Fitting a minibinder to an oily patch on a HEAT repeat protein

The chemical problem at this site is to cover a largely hydrophobic surface while accommodating the polar and charged groups around it. The target is a HEAT repeat domain-containing protein from Bifidobacteriaceae, and the binder is a helical minibinder of 92 residues. Every structure and binding effect here is computed, not measured.

Target sequence: MDTGVAADPVSLIRGTHTQGMKRFDDFIATLDGPQLLALFEHGDGVMTDLAASARLRPEQIGMLVRLMEESNPSWSPDVAYQLIASQECTPGQLERLIGWCDDPGTWLIACEKHPGGEHALVRTADPYIALRYAHRIDPDVMAGFARDIDPTARDARYEAGRLRRRHDFTREADGILKAKGL

Starting binder: SSMSKEEIKELAKDIIDEQPKEDKEDLKKFFDEGYDVVEEAEKKGNSPEDKEAARDKIKAIKDKYRAASANNPVKLYIIAVLLILIFYLLYN

A model of the two together, with the target as the first chain:
């Protein structure tokens, strides 16, 4: 058994695949909206992480994301990680969840595990991270990166070079850089 | 959909029975203490005030058992699993 995430209690217990934990996940999957909300309202961080790492139904995922957006509970960053790592999130949900995450490991999971994860990362993350991890960047986003370069900054030419070295760099973005003297 | 009180107790027992022998007694004590608080609230009438008082007691019990388990990450996780079951019983 590979337990390369030994410091994280959720990862440790999920790696054991016990029958009791399988039944626990089945139990969590049966909770309706009010029952799930009560768990997150009254639970602590370990409880909410554990529930978010279970095999949730699409309706449950949607409800949690809405709660996080509406009230931004203190557990939102940790639950966002668990949802990205454990669930089949839609591309729209990924865009919303990535906003709580500032960890490269989580961004890599989003890109590798989820259809549309690269697109979600490009639209919500730090441009440096997006340029490193995304295989394809839409032309409108690439143009936006070019527009955001401050041509008077010491690193402006370095940043422009990062854009130009991309296989998906566009003529539009080139025009923007040239207009800035870059 | 909903699980009965007896089904929750059976699930808790199954989870505890899978744990290392040295942890079973504490995990059982934790679950039983939490369960007893839920039953006490039910006997009092299970008003919103009774549930809030029960919640506070259960959190204190949880803090006690987590402190005793600080160096055992798997046991801490199982305490959280059991706590979820206890809160389900309290609020459902």
């Amino acid at each position: 058994m590979d337990t390369g995430v030994a410091a994280d209690p959720v990862s440790l217990i999920r790696g054991t695949h016990t029958q009791g934990m399988k039944r626990f996940d089945d139990f969590i999957a049966t909770l309706d909206g009010p029952q799930l909300l009560a768990l997150f309202e009254h639970g602590d961080g370990v409880m909410t992480d554990l529930a978010a790492s279970a095999r949730l139904r699409p309706e449950q995922i949607g409800m949690l994301v809405r709660l996080m957006e509406e009230s931004n509970p203190s557990w939102s960053p940790d639950v966002a990680y668990q949802l990205i790592a454990s669930q089949e999130c839609t591309p729209g949900q990924l865009e919303r969840l990535i906003g709580w995450c500032d960890d490269p490991g989580t961004w890599l999971i989003a890109c590798e595990k989820h259809p549309g994860g690269e697109h979600a990362l490009v639209r919500t993350a730090d441009p440096y991270i997006a340029l490193r991890y995304a295989h394809r960047i839409d032309p409108d986003v690439m143009a936006g990166f070019a527009r955001d370069i401050d041509p008077t900054a010491r690193d402006a030419r370095y940043e422009a070079g990062r854009l130009r070295r991309r296989h998906d760099f566009t003529r539009e973005a080139d025009g923007i850089l040239k207009a800035k003297g870059l | 959909s909903s699980m009965s009180k007896e089904e929750i107790k059976e699930l808790a027992k199954d989870i505890i029975d899978e744990q290392p022998k040295e942890d079973k007694e504490d995990l059982k004590k934790f679950f039983d203490e939490g369960y007893d608080v839920v039953e006490e609230a039910e006997k009092k009438g299970n008003s919103p005030e009774d549930k809030e008082a029960a919640r506070d007691k259960i959190k204190a019990i949880k803090d006690k058992y987590r402190a005793a388990s600080a160096n055992n990450p798997v046991k801490l996780y199982i305490i959280a699993v059991l706590l979820i079951l206890i809160f389900y019983l309290l609020y459902n």

The target's helices present Ile13, Met21, Phe24, Phe27, Leu39, Val46, Met47 and Leu50, with Thr18, Arg23, His42 and Asp44 nearby. The binder meets them mainly with its first and fourth helices. Each candidate mutates the parent sequence, meaning the best design so far, and is compared with it.

How do R66E and Y91N rate as changes to binding?

Result: Beneficial, the prediction says, and this candidate becomes the parent sequence. In the binder's third helix, position 66 swaps a salt bridge to target Asp44 for a nearby like charge. In the fourth, Asn91 gives up tyrosine's hydrogen bond and packing with target His42 and only grazes Ala38. These contacts do not explain the gain.

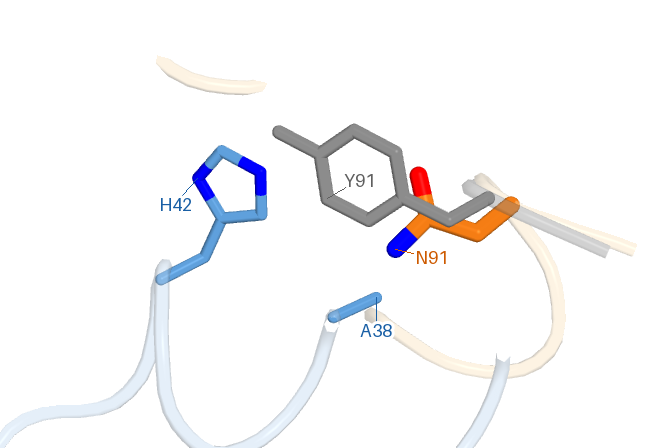
Y91N near target Ala38 and His42, with the old side chain gray, the new one orange and target residues blue. These views use one predicted model apiece and draw its polar contacts as dashes; the description keeps to bonds found in a majority of the models.

Is the candidate with I78M and I84Q predicted to improve on the parent sequence?

Result: No, it is a large step backward. Both sit in the fourth helix. Met78 keeps target Ile13 and adds Met21, while Gln84 keeps target Phe24 and trades Leu39 and Met47 for Val46. Placing a polar amide among oily side chains is a plausible cost.

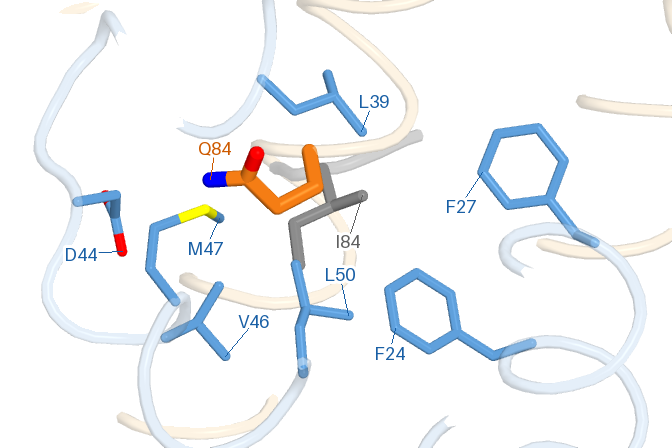
I84Q with target Phe24, Leu39, Val46 and Met47.

Are E18K and A80W tolerated without loss of predicted affinity?

Result: No, much is lost. Glu18, in the first helix, hydrogen bonds to target Thr18 and the backbone of Gln19 and Gly20. Lysine cannot accept hydrogen bonds and finds no lasting partner. Trp80 adds target Leu50 to alanine's contact with Val46, but binder Val81 loses Leu50, which may signal crowding.

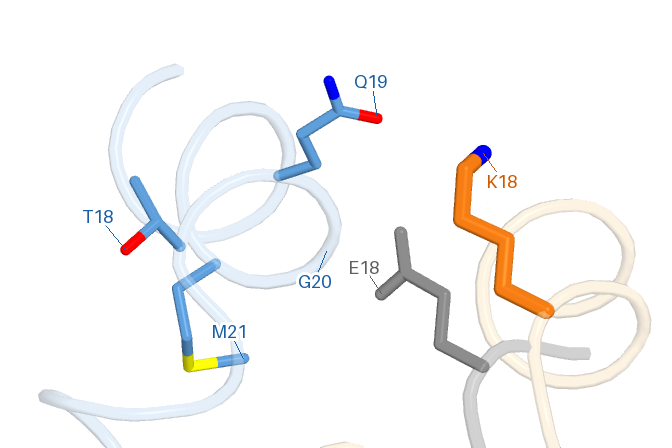
E18K beside target Thr18, Gln19 and Gly20.

Do I15K and A80E weaken the modelled interaction?

Result: Yes, severely. Lys15 still lies against target Gly20, but neighboring binder Glu18 loses its hydrogen bonds to Thr18 and Gln19. Glu80 keeps target Val46 while bringing negative charge close to Asp44. Both put charge where a nonpolar side chain sat, and either could be responsible.

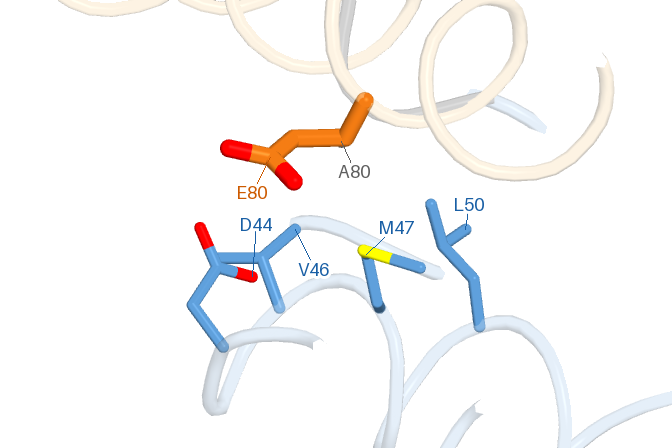
A80E near target Asp44 and Val46.

How should we rate V81P with L83M?

Result: Beneficial by prediction, so both mutations join the parent sequence. Pro81 keeps valine's contacts with target Met21, Phe24 and Leu50 and adds Ile13. Met83, like leucine, touches target Met47. Binder Ala80 now reaches Met47 too, and Phe87 regains target His42. Proline usually strains a helix, but here the pair may seat the fourth helix more snugly.

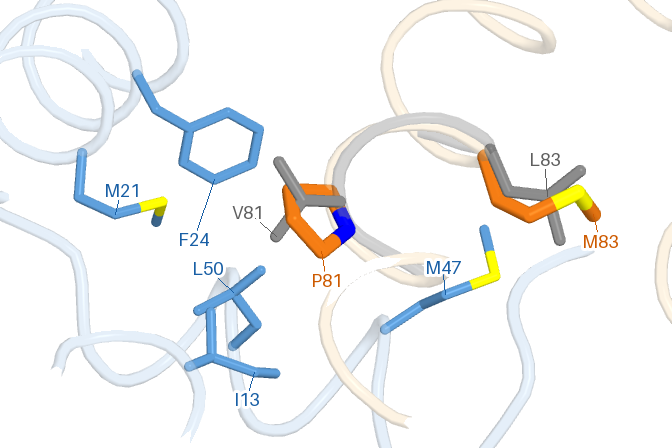
V81P and L83M with target Ile13, Met21, Phe24, Met47 and Leu50.

Would I8H with E18R be a predicted improvement?

Result: No, a step backward. His8, in the first helix, still meets target Phe27, though it is more polar than isoleucine. Arg18 rests against target His17 and Gln19 without any of glutamate's hydrogen bonds. As with lysine, the missing acceptor is a likely liability.

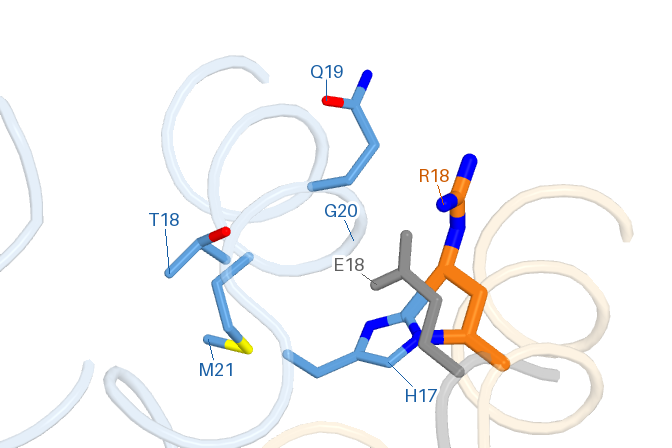
E18R beside target His17, Thr18, Gln19 and Gly20.

Can the binder take P81L and I84M and keep its computed affinity?

Result: No, it drops sharply. Leu81 holds target Met21 and Phe24 but loses Ile13 and Leu50. Met84 keeps isoleucine's partners and picks up Leu50. Both new side chains are hydrophobic, so the trouble probably lies in shape.

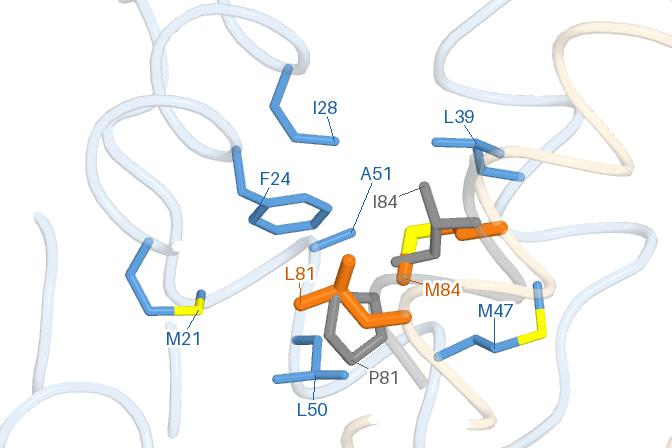
I84M and P81L with target Met21, Phe24, Leu39, Met47 and Leu50.

Are P81A and F87K expected to weaken the interaction?

Result: Yes, greatly, and the complex cannot be modelled reliably, so the new contacts are unknown. Alanine offers less surface than proline to target Ile13, Met21, Phe24 and Leu50. Lysine puts a charge where the Phe87 ring met target His42 and Met47. Either might undermine the fit.

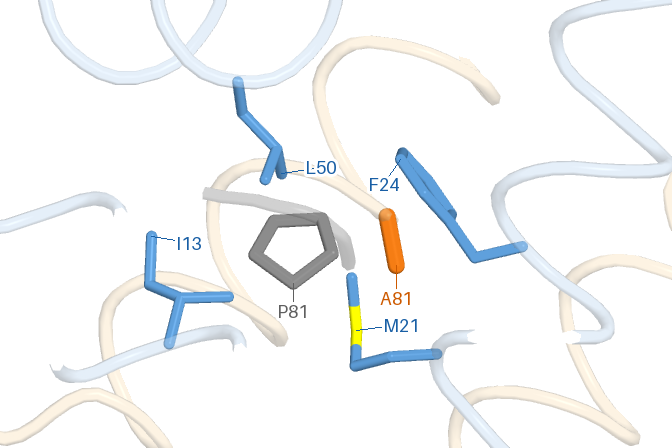
P81A laid onto the parent's pose, with target Ile13, Met21, Phe24 and Leu50.

What is the verdict on L11I with A80G?

Result: Very harmful, according to the prediction. Ile11, in the first helix, retains leucine's contacts with target Arg23, Phe24 and Phe27. Gly80 lets go of target Val46 and Met47. Losing that methyl group and loosening the helix could explain the drop, though isoleucine's different branching may contribute.

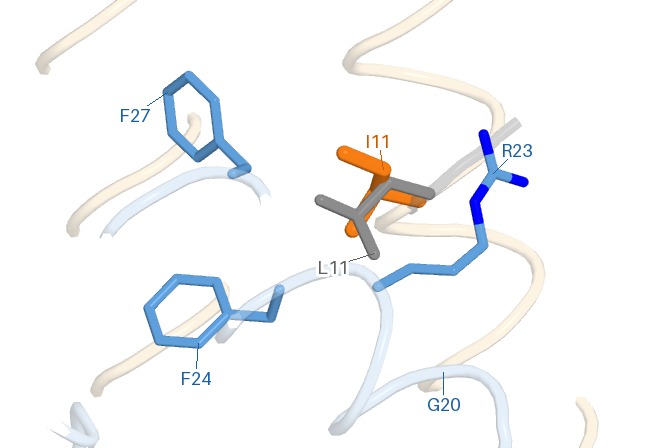
L11I with target Arg23, Phe24 and Phe27.

Do R55D and F87W give a better predicted binder?

Result: No, a roughly equal one, and the parent sequence stays. In the third helix, Asp55 only brushes target His42, which arginine lay against. Trp87 keeps His42 and exchanges target Met47 for Ala38 and Leu39. This spot seems to have room for a larger ring.

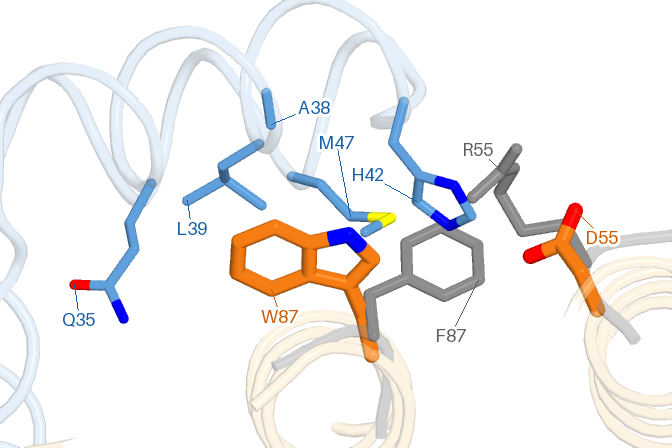
F87W and R55D with target Ala38, Leu39, His42 and Met47.

Are I8M and R55T tolerated?

Result: No, predicted affinity falls. Met8 still touches target Phe27, while Thr55 has no stable contact with His42. Since Asp55 largely gave up that contact without evident cost, the flexible methionine or threonine's poor fit to a helix may matter more.

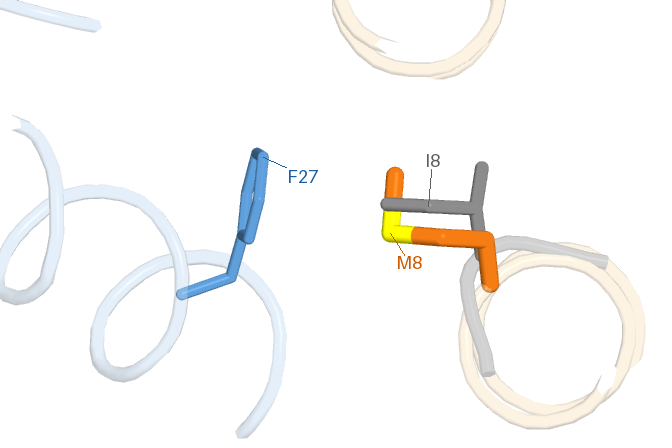
I8M beside target Phe27.

Do L85I and Y88L loosen the modelled interaction?

Result: Yes, they weaken it. Late in the fourth helix, Ile85 loses leucine's hold on target Phe24 and Phe27, perhaps because it branches closer to the backbone. Leu88 keeps tyrosine's partners, target Phe27 and Leu31, but binder Asn92 loses its hydrogen bond to target Gln35.

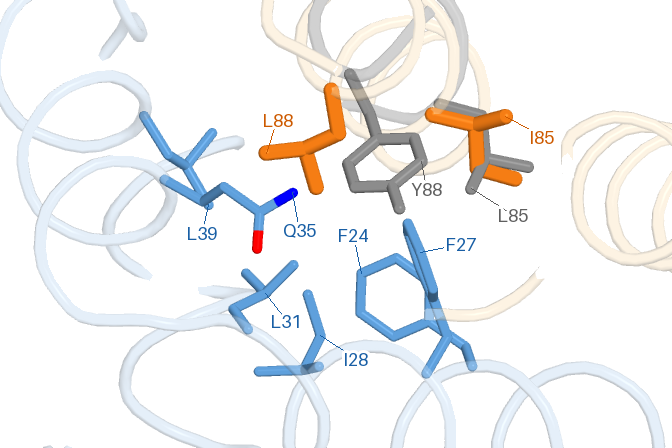
Y88L and L85I with target Phe24, Phe27, Leu31 and Gln35.

How does L11V with F87L rate?

Result: Strongly harmful in the prediction. The shorter Val11 keeps target Arg23 and Phe24 but misses Phe27. Leu87 leaves target His42 and Met47 for Val46, and binder Ala80 loses both its partners. Shrinking these side chains appears to disturb packing along both helices.

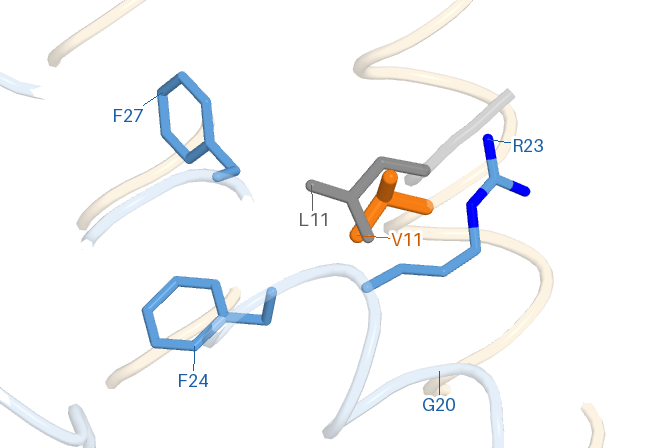
L11V with target Arg23, Phe24 and Phe27.

Does the E7S and E66A candidate beat the parent sequence in computed binding?

Result: No, they are about level, and neither mutation is kept. Ser7 drops a glancing contact with target Arg23, and Ala66 removes the like charge near target Asp44. That repulsion seems to matter little, perhaps because water screens it.

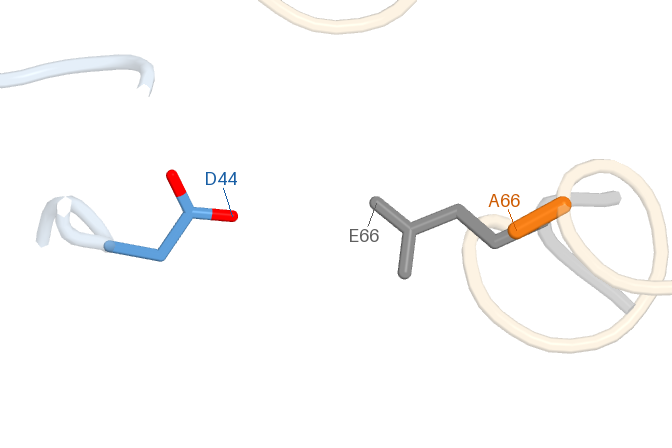
E66A near target Asp44.

Is predicted affinity preserved with L11W and Y77W?

Result: No, it declines. Trp11 keeps leucine's partners and hydrogen bonds to the backbone of target Gly20. Trp77, like tyrosine, covers target Pro9, Leu12 and Ile13. However, binder Ile8 loses target Phe27 and binder Pro81 loses Phe24, suggesting that the extra bulk displaces neighbors.

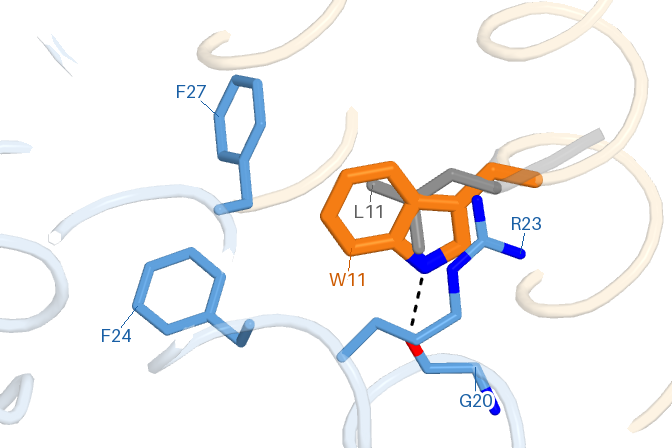
L11W with target Gly20, Arg23, Phe24 and Phe27.

Do M3S and I8L weaken the predicted interaction?

Result: No, it is essentially unaffected, and the parent sequence stands. Ser3, in the binder's opening loop, gives up methionine's contact with target Phe27, while Leu8 maintains isoleucine's. A branched hydrophobic side chain at position 8 may cover that side of the ring well enough.

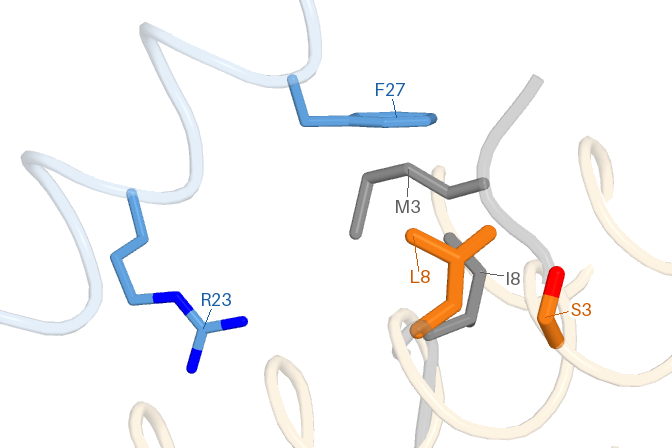
I8L and M3S near target Arg23 and Phe27.

How do D14N and R55N rate?

Result: Neutral, most likely, by computation, so neither is carried forward. Asn14 loses the salt bridge to target Arg23, but binder Glu10 forms one instead, possibly compensating. Asn55 no longer holds target His42, again suggesting that this contact is dispensable.

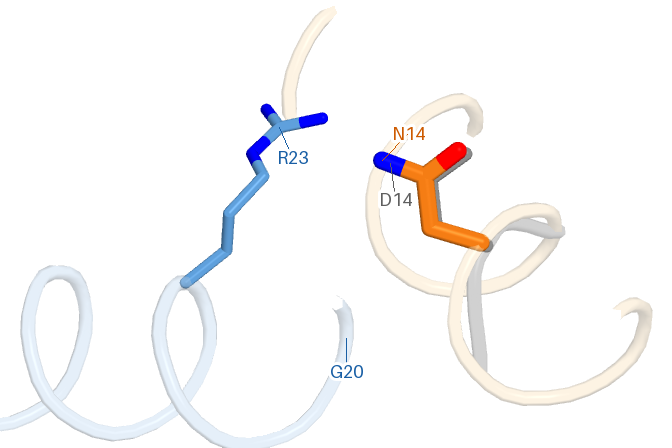
D14N near target Gly20 and Arg23.

The best design overall carries R66E, V81P, L83M and Y91N. It is predicted to bind better than the starting binder, with a confidently modelled interface.

Final binder: SSMSKEEIKELAKDIIDEQPKEDKEDLKKFFDEGYDVVEEAEKKGNSPEDKEAARDKIKAIKDKYEAASANNPVKLYIIAPLMILIFYLLNN

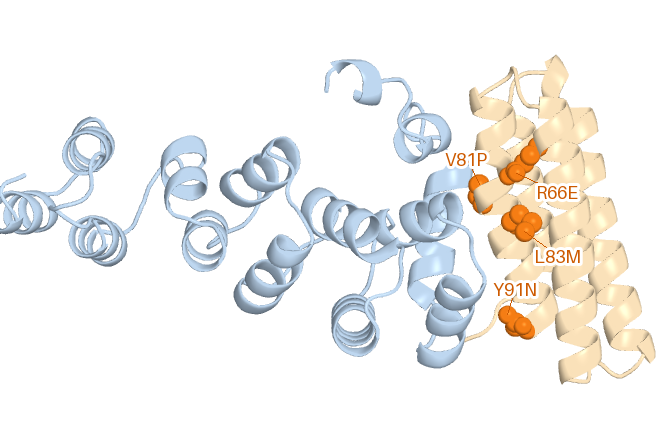
The final complex, with the target pale blue, the binder pale orange and side chains changed from the start shown as orange spheres.

So what does this target want? Mutations came in pairs, so single-position preferences are inferences, but the predictions favor a closely fitted hydrophobic face on the binder's fourth helix. That means alanine at 80 against target Val46 and Met47, and proline at 81 among target Ile13, Met21, Phe24 and Leu50, accompanied by methionine at 83. Ile84 and Leu85 complete the cover of target Phe24, Tyr77 and Tyr88 flank the patch, and position 87 suits phenylalanine or tryptophan beside target His42.

On the first helix, the predictions favor leucine at 11 against target Arg23, Phe24 and Phe27, isoleucine or leucine at 8, and nonpolar isoleucine at 15. Glutamate at 18 supplies hydrogen bonds around the target's Thr18 loop. Binder positions 3, 7, 14, 55 and 66 look more forgiving.

The changes to avoid, on these predictions, are positive charge at 18, polar or charged groups within the oily face, and resizing at 11 or 80. Even swaps among hydrophobic residues deserve caution, because this surface appears to select for shape as well as oiliness.